The target was a cyclophilin TM1367-like domain-containing protein from unclassified Nitrososphaerota, possibly represented by just one domain. Its site spanned several strands and neighboring loops, with hydrophobic side chains among polar and charged ones.

Target sequence: MSAGSVSKVDLVLSLKGKALLNLELKRHLAPKTVGVIIRSLPLEGNAHMMGVSIAFMDTNLNAGGEKLRTQFKKGDVGFMASNSSICFFFEDVSAAKSMTLIGKITSNLDAVKEVKPGDIFSIIQAGT

The binder was an antibody Fv, with its heavy chain (HC) and light chain (LC) each numbered sequentially.

Starting sequences: VH: QVQLQESGPGLVKPSETLSLTCTVSGFSVDDYSVHWVRQAPGKGLEWLGVIHSEKFEVYNTPFTSRLTISVDTSKNQFSLKLSSVTAADTAVYYCARLTFREGMHWGQGTLVTVSS VL: EIVLTQSPDFQSVTPKEKVTITCRASQSVDSMLHWYQQKPDQSPKLLIKHASELASGIPSRFSGSGSGTDFTLTINSLEAEDAATYYCQQIIFSLQTFGQGTKLEIK

Co-folded model of the target and the binder:
Amino acid sequence: MSAGSVSKVDLVLSLKGKALLNLELKRHLAPKTVGVIIRSLPLEGNAHMMGVSIAFMDTNLNAGGEKLRTQFKKGDVGFMASNSSICFFFEDVSAAKSMTLIGKITSNLDAVKEVKPGDIFSIIQAGT
Amino acid sequence: QVQLQESGPGLVKPSETLSLTCTVSGFSVDDYSVHWVRQAPGKGLEWLGVIHSEKFEVYNTPFTSRLTISVDTSKNQFSLKLSSVTAADTAVYYCARLTFREGMHWGQGTLVTVSS
Amino acid sequence: EIVLTQSPDFQSVTPKEKVTITCRASQSVDSMLHWYQQKPDQSPKLLIKHASELASGIPSRFSGSGSGTDFTLTINSLEAEDAATYYCQQIIFSLQTFGQGTKLEIK
């Protein structure tokens, strides 16, 4: 039995009827933001895609920014406090607006190819 | 039925700010990304940046200090501002919608000349 | 940043010839590459999407091939109306890039 606190939380991101991705959120990156997300599961929200390389999920989460940055790597998961969006990066990017880094995608990054208006992302905690 | 139309001044003085508007129809500005691309006379296509709704912007590296792309959802419009212009900024400016299935759907373009 | 390098920059061609234009990417773009035709004073027009799919309304004399880093646009039996500038574009990343263009002239 680990004596330390669980710093990683495994989640499943679903693009309804299209794709599943595994996520790992890391509490030490953004303790307040990750805490808000975990307490609010399950989450659903409208899905958006910029090109084929950056996806976004709308949320109603109330969390401020933590350790804001503009540089993100392929596989990163971010939270943009200004519009309460969870962002999924399938590329390295230098963003114009800063956001909070909260974790990473741990499964095949090519699973999401196309997001259309009306598509829904959902996030649930991974099963045992 | 997707249409994009650029508008703005044809002439801008050096050191001033170039401002352009892209009015769109056939889609909601909240649902799609819009790109700005320019073409200097007799030259190739130069990508400037992209915005998705109010959520996310990416600018081409040379323009990060001078370029702002924004959206007005009430007017279904995108805007471009480029500060401190010089003659090198003379070009036809395009807005375009890019989707996975259909490539860029381009506006007609608008010529902006930077001249005293 | 992905650099797309087209070859040739310019080519003078005779009607009915087969014309080949290449685009080389500085890193893999999978099949996420489009080709555009641009005539003077017009917006670019999509010819080929995803490296090899003919866009709607485009004549079958146009074809595309390649994946990864090396791509080819082919015009079989060139017609006078094909005089234009041709551009490749990668769409695999949010930061878009175009090739420098290939100008074709008839004669």

Nothing was measured in the lab: all structures were predicted, and each effect was judged by how the model rated the interface.

At the start, CDR-H2 lay against target H48, M50, F56 and the loop around A96. CDR-H3 reached target V52, CDR-H1 met target P117, and CDR-L3 met target E91. Each mutant was built from, and compared with, the best design so far, called the incumbent.

HC K55->L ranked far lower than the starting design. This CDR-H2 lysine had rested against target H48 and F56 and formed a salt bridge with target D58. With leucine, the binder could not be placed reliably. Leucine offered a hydrocarbon surface but no charge, so the loss of the pairing with target D58 was a likely cause.

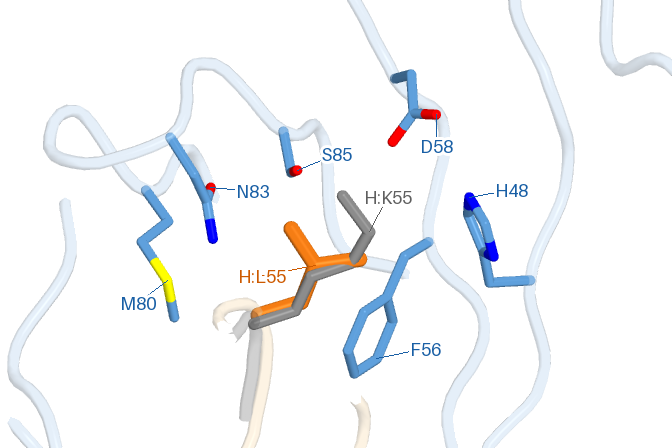
HC K55->L is overlaid on the earlier pose near target H48, F56 and D58, with the old side chain gray, the new one orange and target residues blue. In every panel, a dashed line is a polar contact in that particular model; the description keeps to bonds found in a majority of the models.

HC S33->T was predicted to impair binding severely. The CDR-H1 serine had only grazed target M49 and M50, yet threonine left the model without a dependable binding pose. The added methyl group may have crowded the loop, though such light contacts did not explain so large an effect.

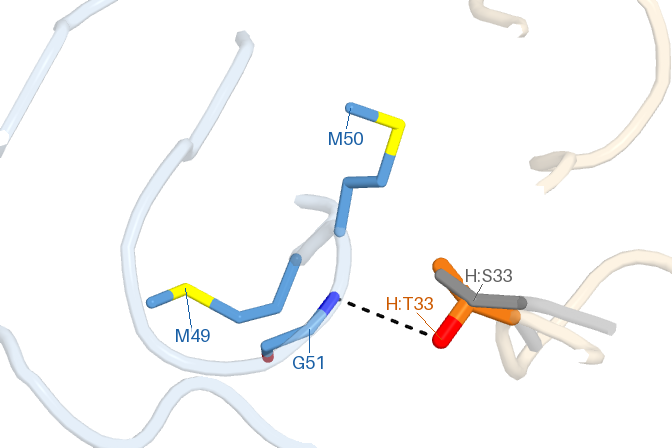
HC S33->T is shown beside target M49, M50 and G51.

The double mutant HC K55->L / LC I91->V was strongly disfavored by the calculation. It removed the lysine that paired with target D58 and shortened a CDR-L3 isoleucine that had brushed target V52. No trustworthy pose emerged. Since HC K55->L alone had behaved similarly, the effect of the valine remained unknown.

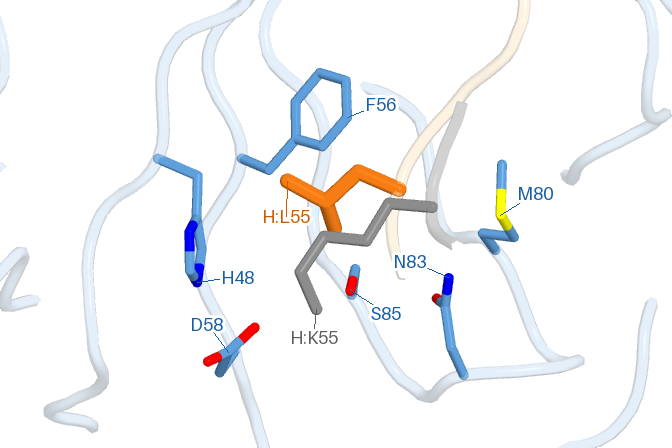
HC K55->L from the double mutant is superimposed on the earlier pose, with target H48, F56 and D58.

HC F100->I ranked higher and became the incumbent. In CDR-H3, phenylalanine had leaned on target V52, whereas isoleucine fitted against both target G51 and V52. Glycine leaves its backbone accessible, and a side chain less bulky than an aromatic ring may have settled more easily against this loop.

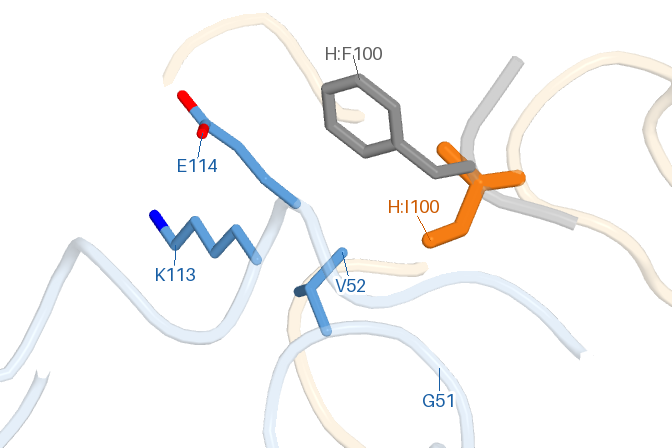
HC F100->I appears with target G51, V52, K113 and E114.

HC Y59->T was predicted to diminish binding sharply. The CDR-H2 tyrosine had lain against target A96, and the threonine mutant could not be positioned with confidence. The short side chain probably lacked the reach of the ring, which may also have supported the backbone hydrogen bond between nearby HC E57 and target A96.

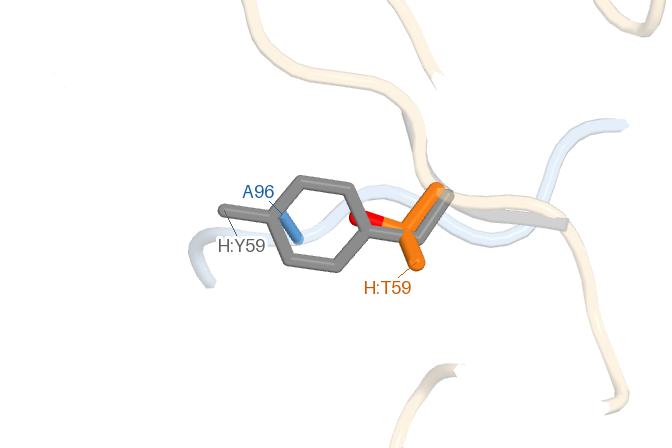
HC Y59->T is laid onto the earlier pose next to target A96.

The calculation favored LC M32->Y / LC F93->Y, and both mutations were carried forward. Their partners stayed the same: LC 32 in CDR-L1 still contacted target V52, and LC 93 in CDR-L3 still contacted target E91. A flat ring may have covered the valine better than methionine, and a hydroxyl may have suited the polar surroundings of the glutamate. Neither mutation was tested alone, so the gain belonged to the pair.

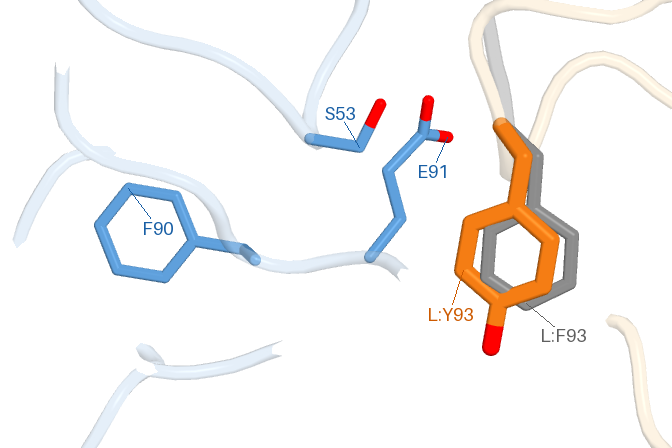
LC F93->Y is shown with target S53, F90 and E91.

HC K55->I ranked far worse. In the incumbent, the lysine touched target H48, paired with target D58 and made a backbone hydrogen bond with target N83. Isoleucine, like leucine, gave no reliable pose, suggesting that a differently shaped hydrocarbon still could not replace the long, positively charged side chain.

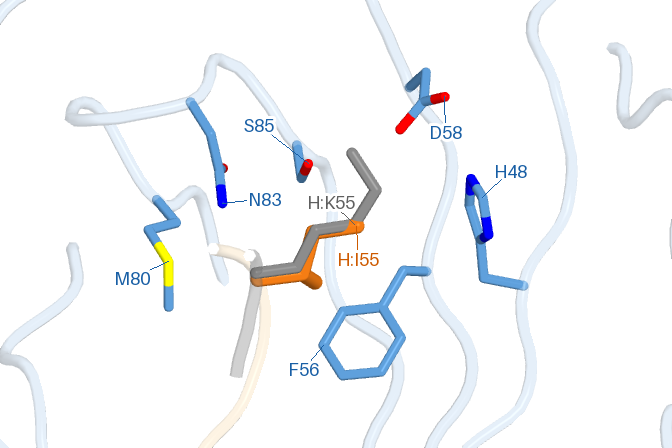
HC K55->I is overlaid on the earlier pose among target H48, D58 and N83.

HC F56->L left the ranking essentially unchanged, and phenylalanine was retained. Its ring had reached from CDR-H2 into a hydrophobic patch of target M50, I54, F56, M80, F89, A95 and M99. Leucine kept only target M50, F56 and M80. Nearby, HC E57 and HC Y59 lost their contacts with target A96, while HC K55 left target H48 for target F56 and gained a backbone hydrogen bond with target K97. The remaining hydrophobic packing and these new contacts may have offset the losses.

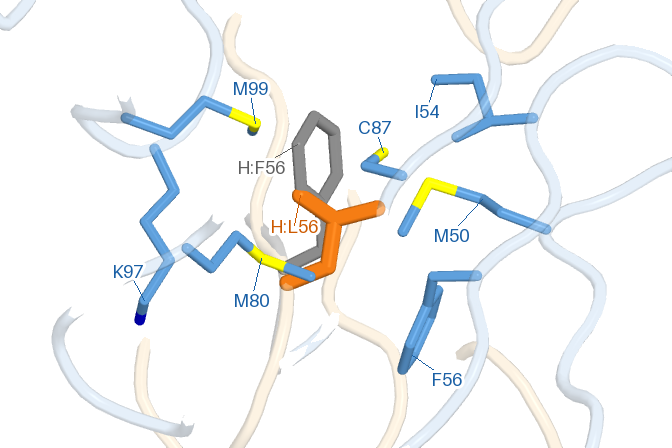
HC F56->L is drawn among target M50, I54, F56, M80 and M99.

For HC K55->E, the model predicted greatly impaired binding. The lysine's contacts with target H48, D58 and N83 gave way to a complex too uncertain to interpret. Glutamate would have brought a negative charge toward target D58. Because the neutral replacements had also fared badly, the missing positive charge was the simplest shared explanation.

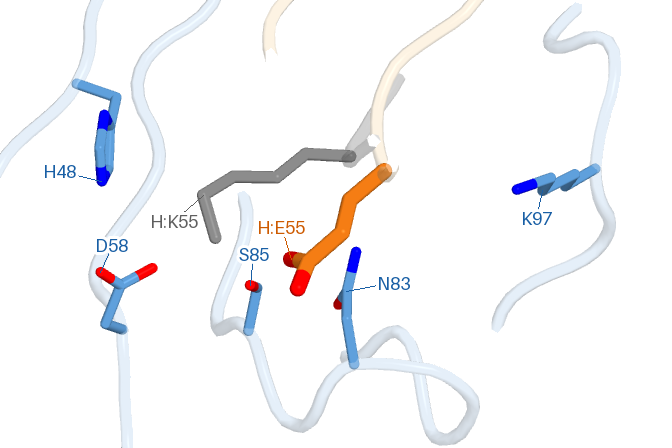
HC K55->E is superimposed on the earlier pose near target H48, D58, N83 and K97.

HC Y32->I was predicted to improve binding and joined the incumbent. The CDR-H1 tyrosine had rested on target P117, but isoleucine made no consistent target contact. Its neighbors shifted: HC D31 left target P117 to pack against and hydrogen-bond with target H48, and HC H52 moved its packing from target H48 to M50. Any benefit therefore seemed indirect.

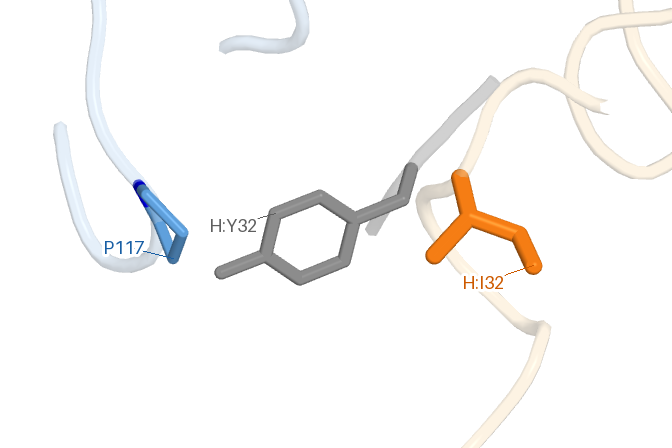
HC Y32->I is shown with target P117.

HC D31->Q / LC Y93->H ranked lower. Glutamine in CDR-H1 only skimmed target H48, losing the aspartate's hydrogen bond, while histidine in CDR-L3 stayed against target E91 as tyrosine had. The lost bond offered a plausible reason, but the effects of the two mutations could not be separated.

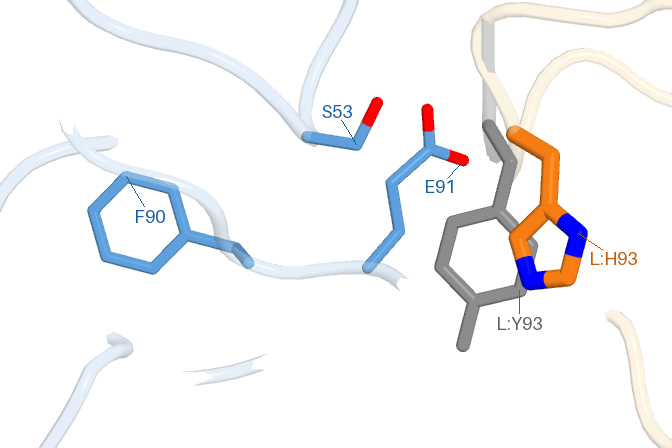
LC Y93->H appears beside target S53, F90 and E91.

LC D30->W was disfavored by the calculation. The CDR-L1 aspartate had formed a salt bridge with target K113. Tryptophan instead lay against target D110 and K113, and LC Y32 also gained contact with that lysine. On this charged part of the target, extra packing apparently did not make up for a complementary charge.

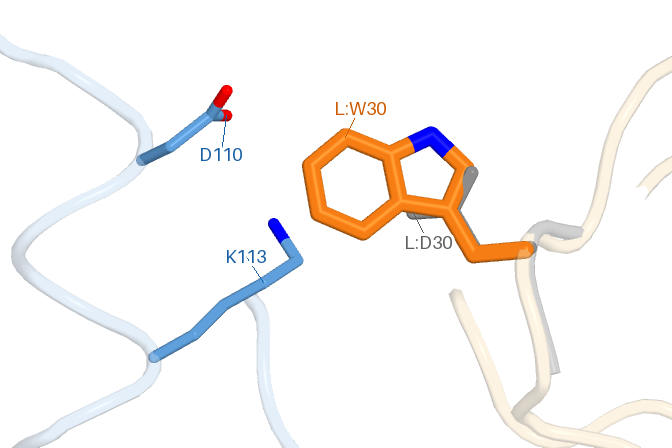
LC D30->W is drawn with target D110 and K113.

LC Y93->Q ranked about level with the incumbent and was not adopted. Tyrosine had packed against target E91, whereas glutamine made only glancing contact with target S53 and E91. Close aromatic packing thus appeared dispensable at this CDR-L3 position.

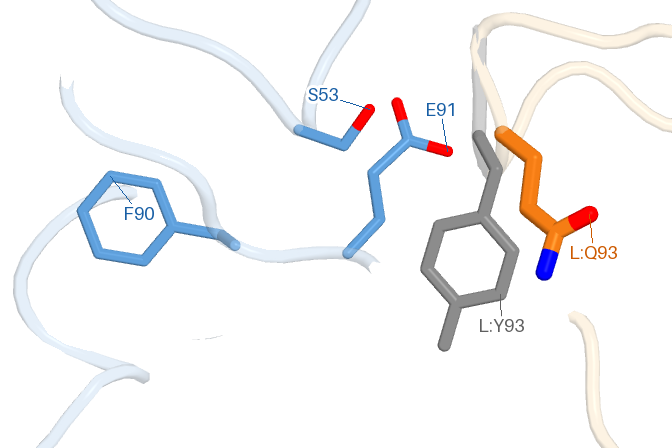
LC Y93->Q is shown near target S53, F90 and E91.

LC I92->K was predicted to diminish binding. Both side chains at this CDR-L3 position scarcely reached target V52 and S53, so the contacts did not explain the drop. The new charge may have been poorly accommodated, or isoleucine may have helped shape the loop.

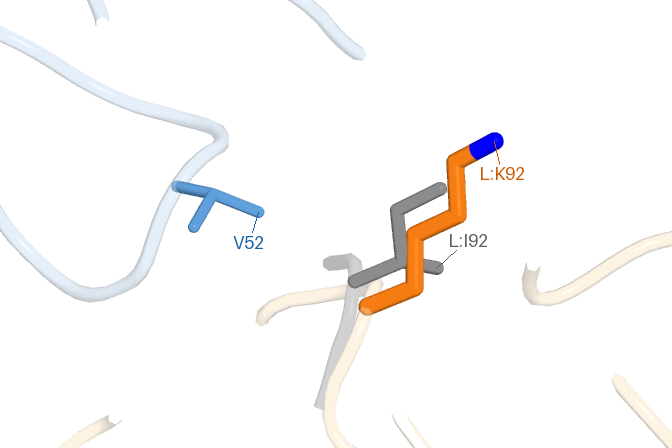
LC I92->K appears next to target V52.

HC I100->Q made no appreciable difference to the ranking, so isoleucine stayed. Glutamine exchanged the packing against target G51 and V52 for light touches across target M49, G51, V52, V115 and P117. That a polar residue did as well suggested that the earlier gain here owed more to removing the phenylalanine ring than to isoleucine's hydrophobicity.

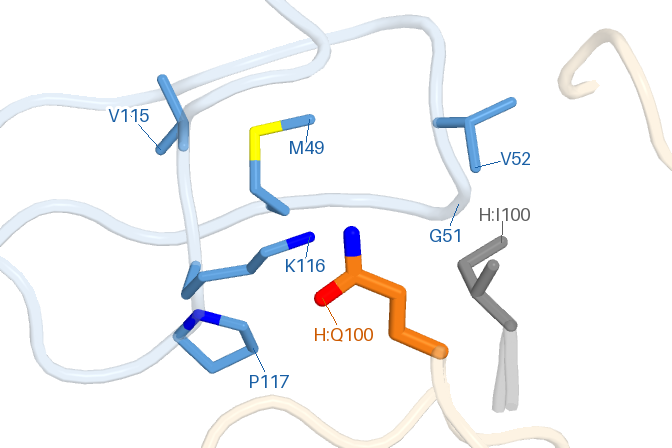
HC I100->Q is drawn among target M49, G51, V52, V115 and P117.

HC I32->Y / LC Y93->Q ranked about the same as the incumbent, which was kept. The restored tyrosine and HC D31 returned to target P117, and HC H52 replaced HC D31 as the partner of target H48. HC F56 lost contact with target V93, and LC Q93 again only brushed target S53 and E91. Since LC Y93->Q alone had been neutral, undoing HC Y32->I might have been expected to lower the rank. The advantage of isoleucine may therefore have depended on its sequence context.

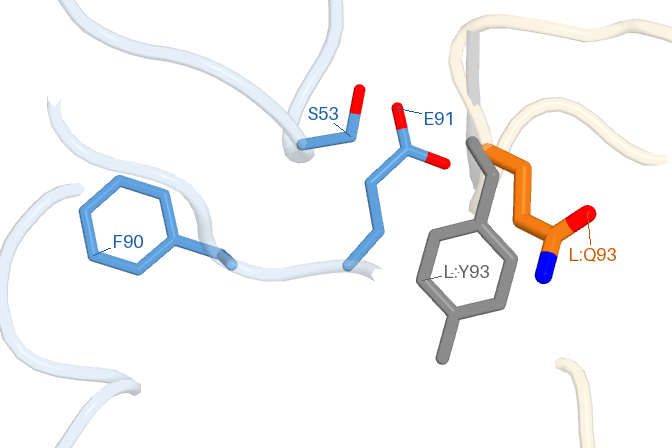
LC Y93->Q from the double mutant is shown with target S53, F90 and E91.

The best design overall carried HC Y32->I / HC F100->I / LC M32->Y / LC F93->Y. It ranked far higher than the start, and its interface was predicted with moderate confidence.

Final sequences: VH: QVQLQESGPGLVKPSETLSLTCTVSGFSVDDISVHWVRQAPGKGLEWLGVIHSEKFEVYNTPFTSRLTISVDTSKNQFSLKLSSVTAADTAVYYCARLTIREGMHWGQGTLVTVSS VL: EIVLTQSPDFQSVTPKEKVTITCRASQSVDSYLHWYQQKPDQSPKLLIKHASELASGIPSRFSGSGSGTDFTLTINSLEAEDAATYYCQQIIYSLQTFGQGTKLEIK

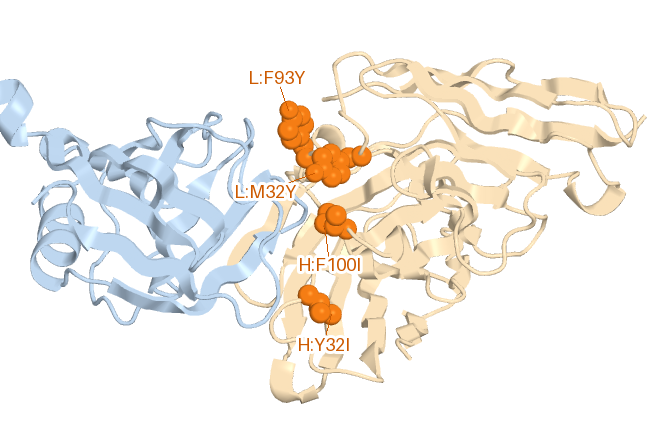
The whole final complex is shown with the target pale blue, the binder pale orange and the side chains that differ from the start as orange spheres.

Overall, the predictions favored a binder anchored by CDR-H2. They called for lysine at HC 55 opposite target D58, tyrosine at HC 59 against target A96, and a hydrophobic side chain at HC 56, either phenylalanine or leucine, in the patch around target M50, F56 and M80. Around this center, they favored a small serine at HC 33 and an aspartate at LC 30 facing target K113. HC E57 paired with target K97 and LC S94 hydrogen-bonded to target E91, although neither was varied.

Near target G51 and V52, isoleucine or glutamine suited HC 100. Tyrosines at LC 32 and LC 93 were favored together, with glutamine also tolerated at LC 93. Support for isoleucine at HC 32 and aspartate at HC 31 was less clear-cut. The predictions argued most strongly against hydrophobic or acidic replacements at HC 55 and threonine at HC 33 or HC 59, and also against phenylalanine at HC 100, tryptophan at LC 30 and lysine at LC 92.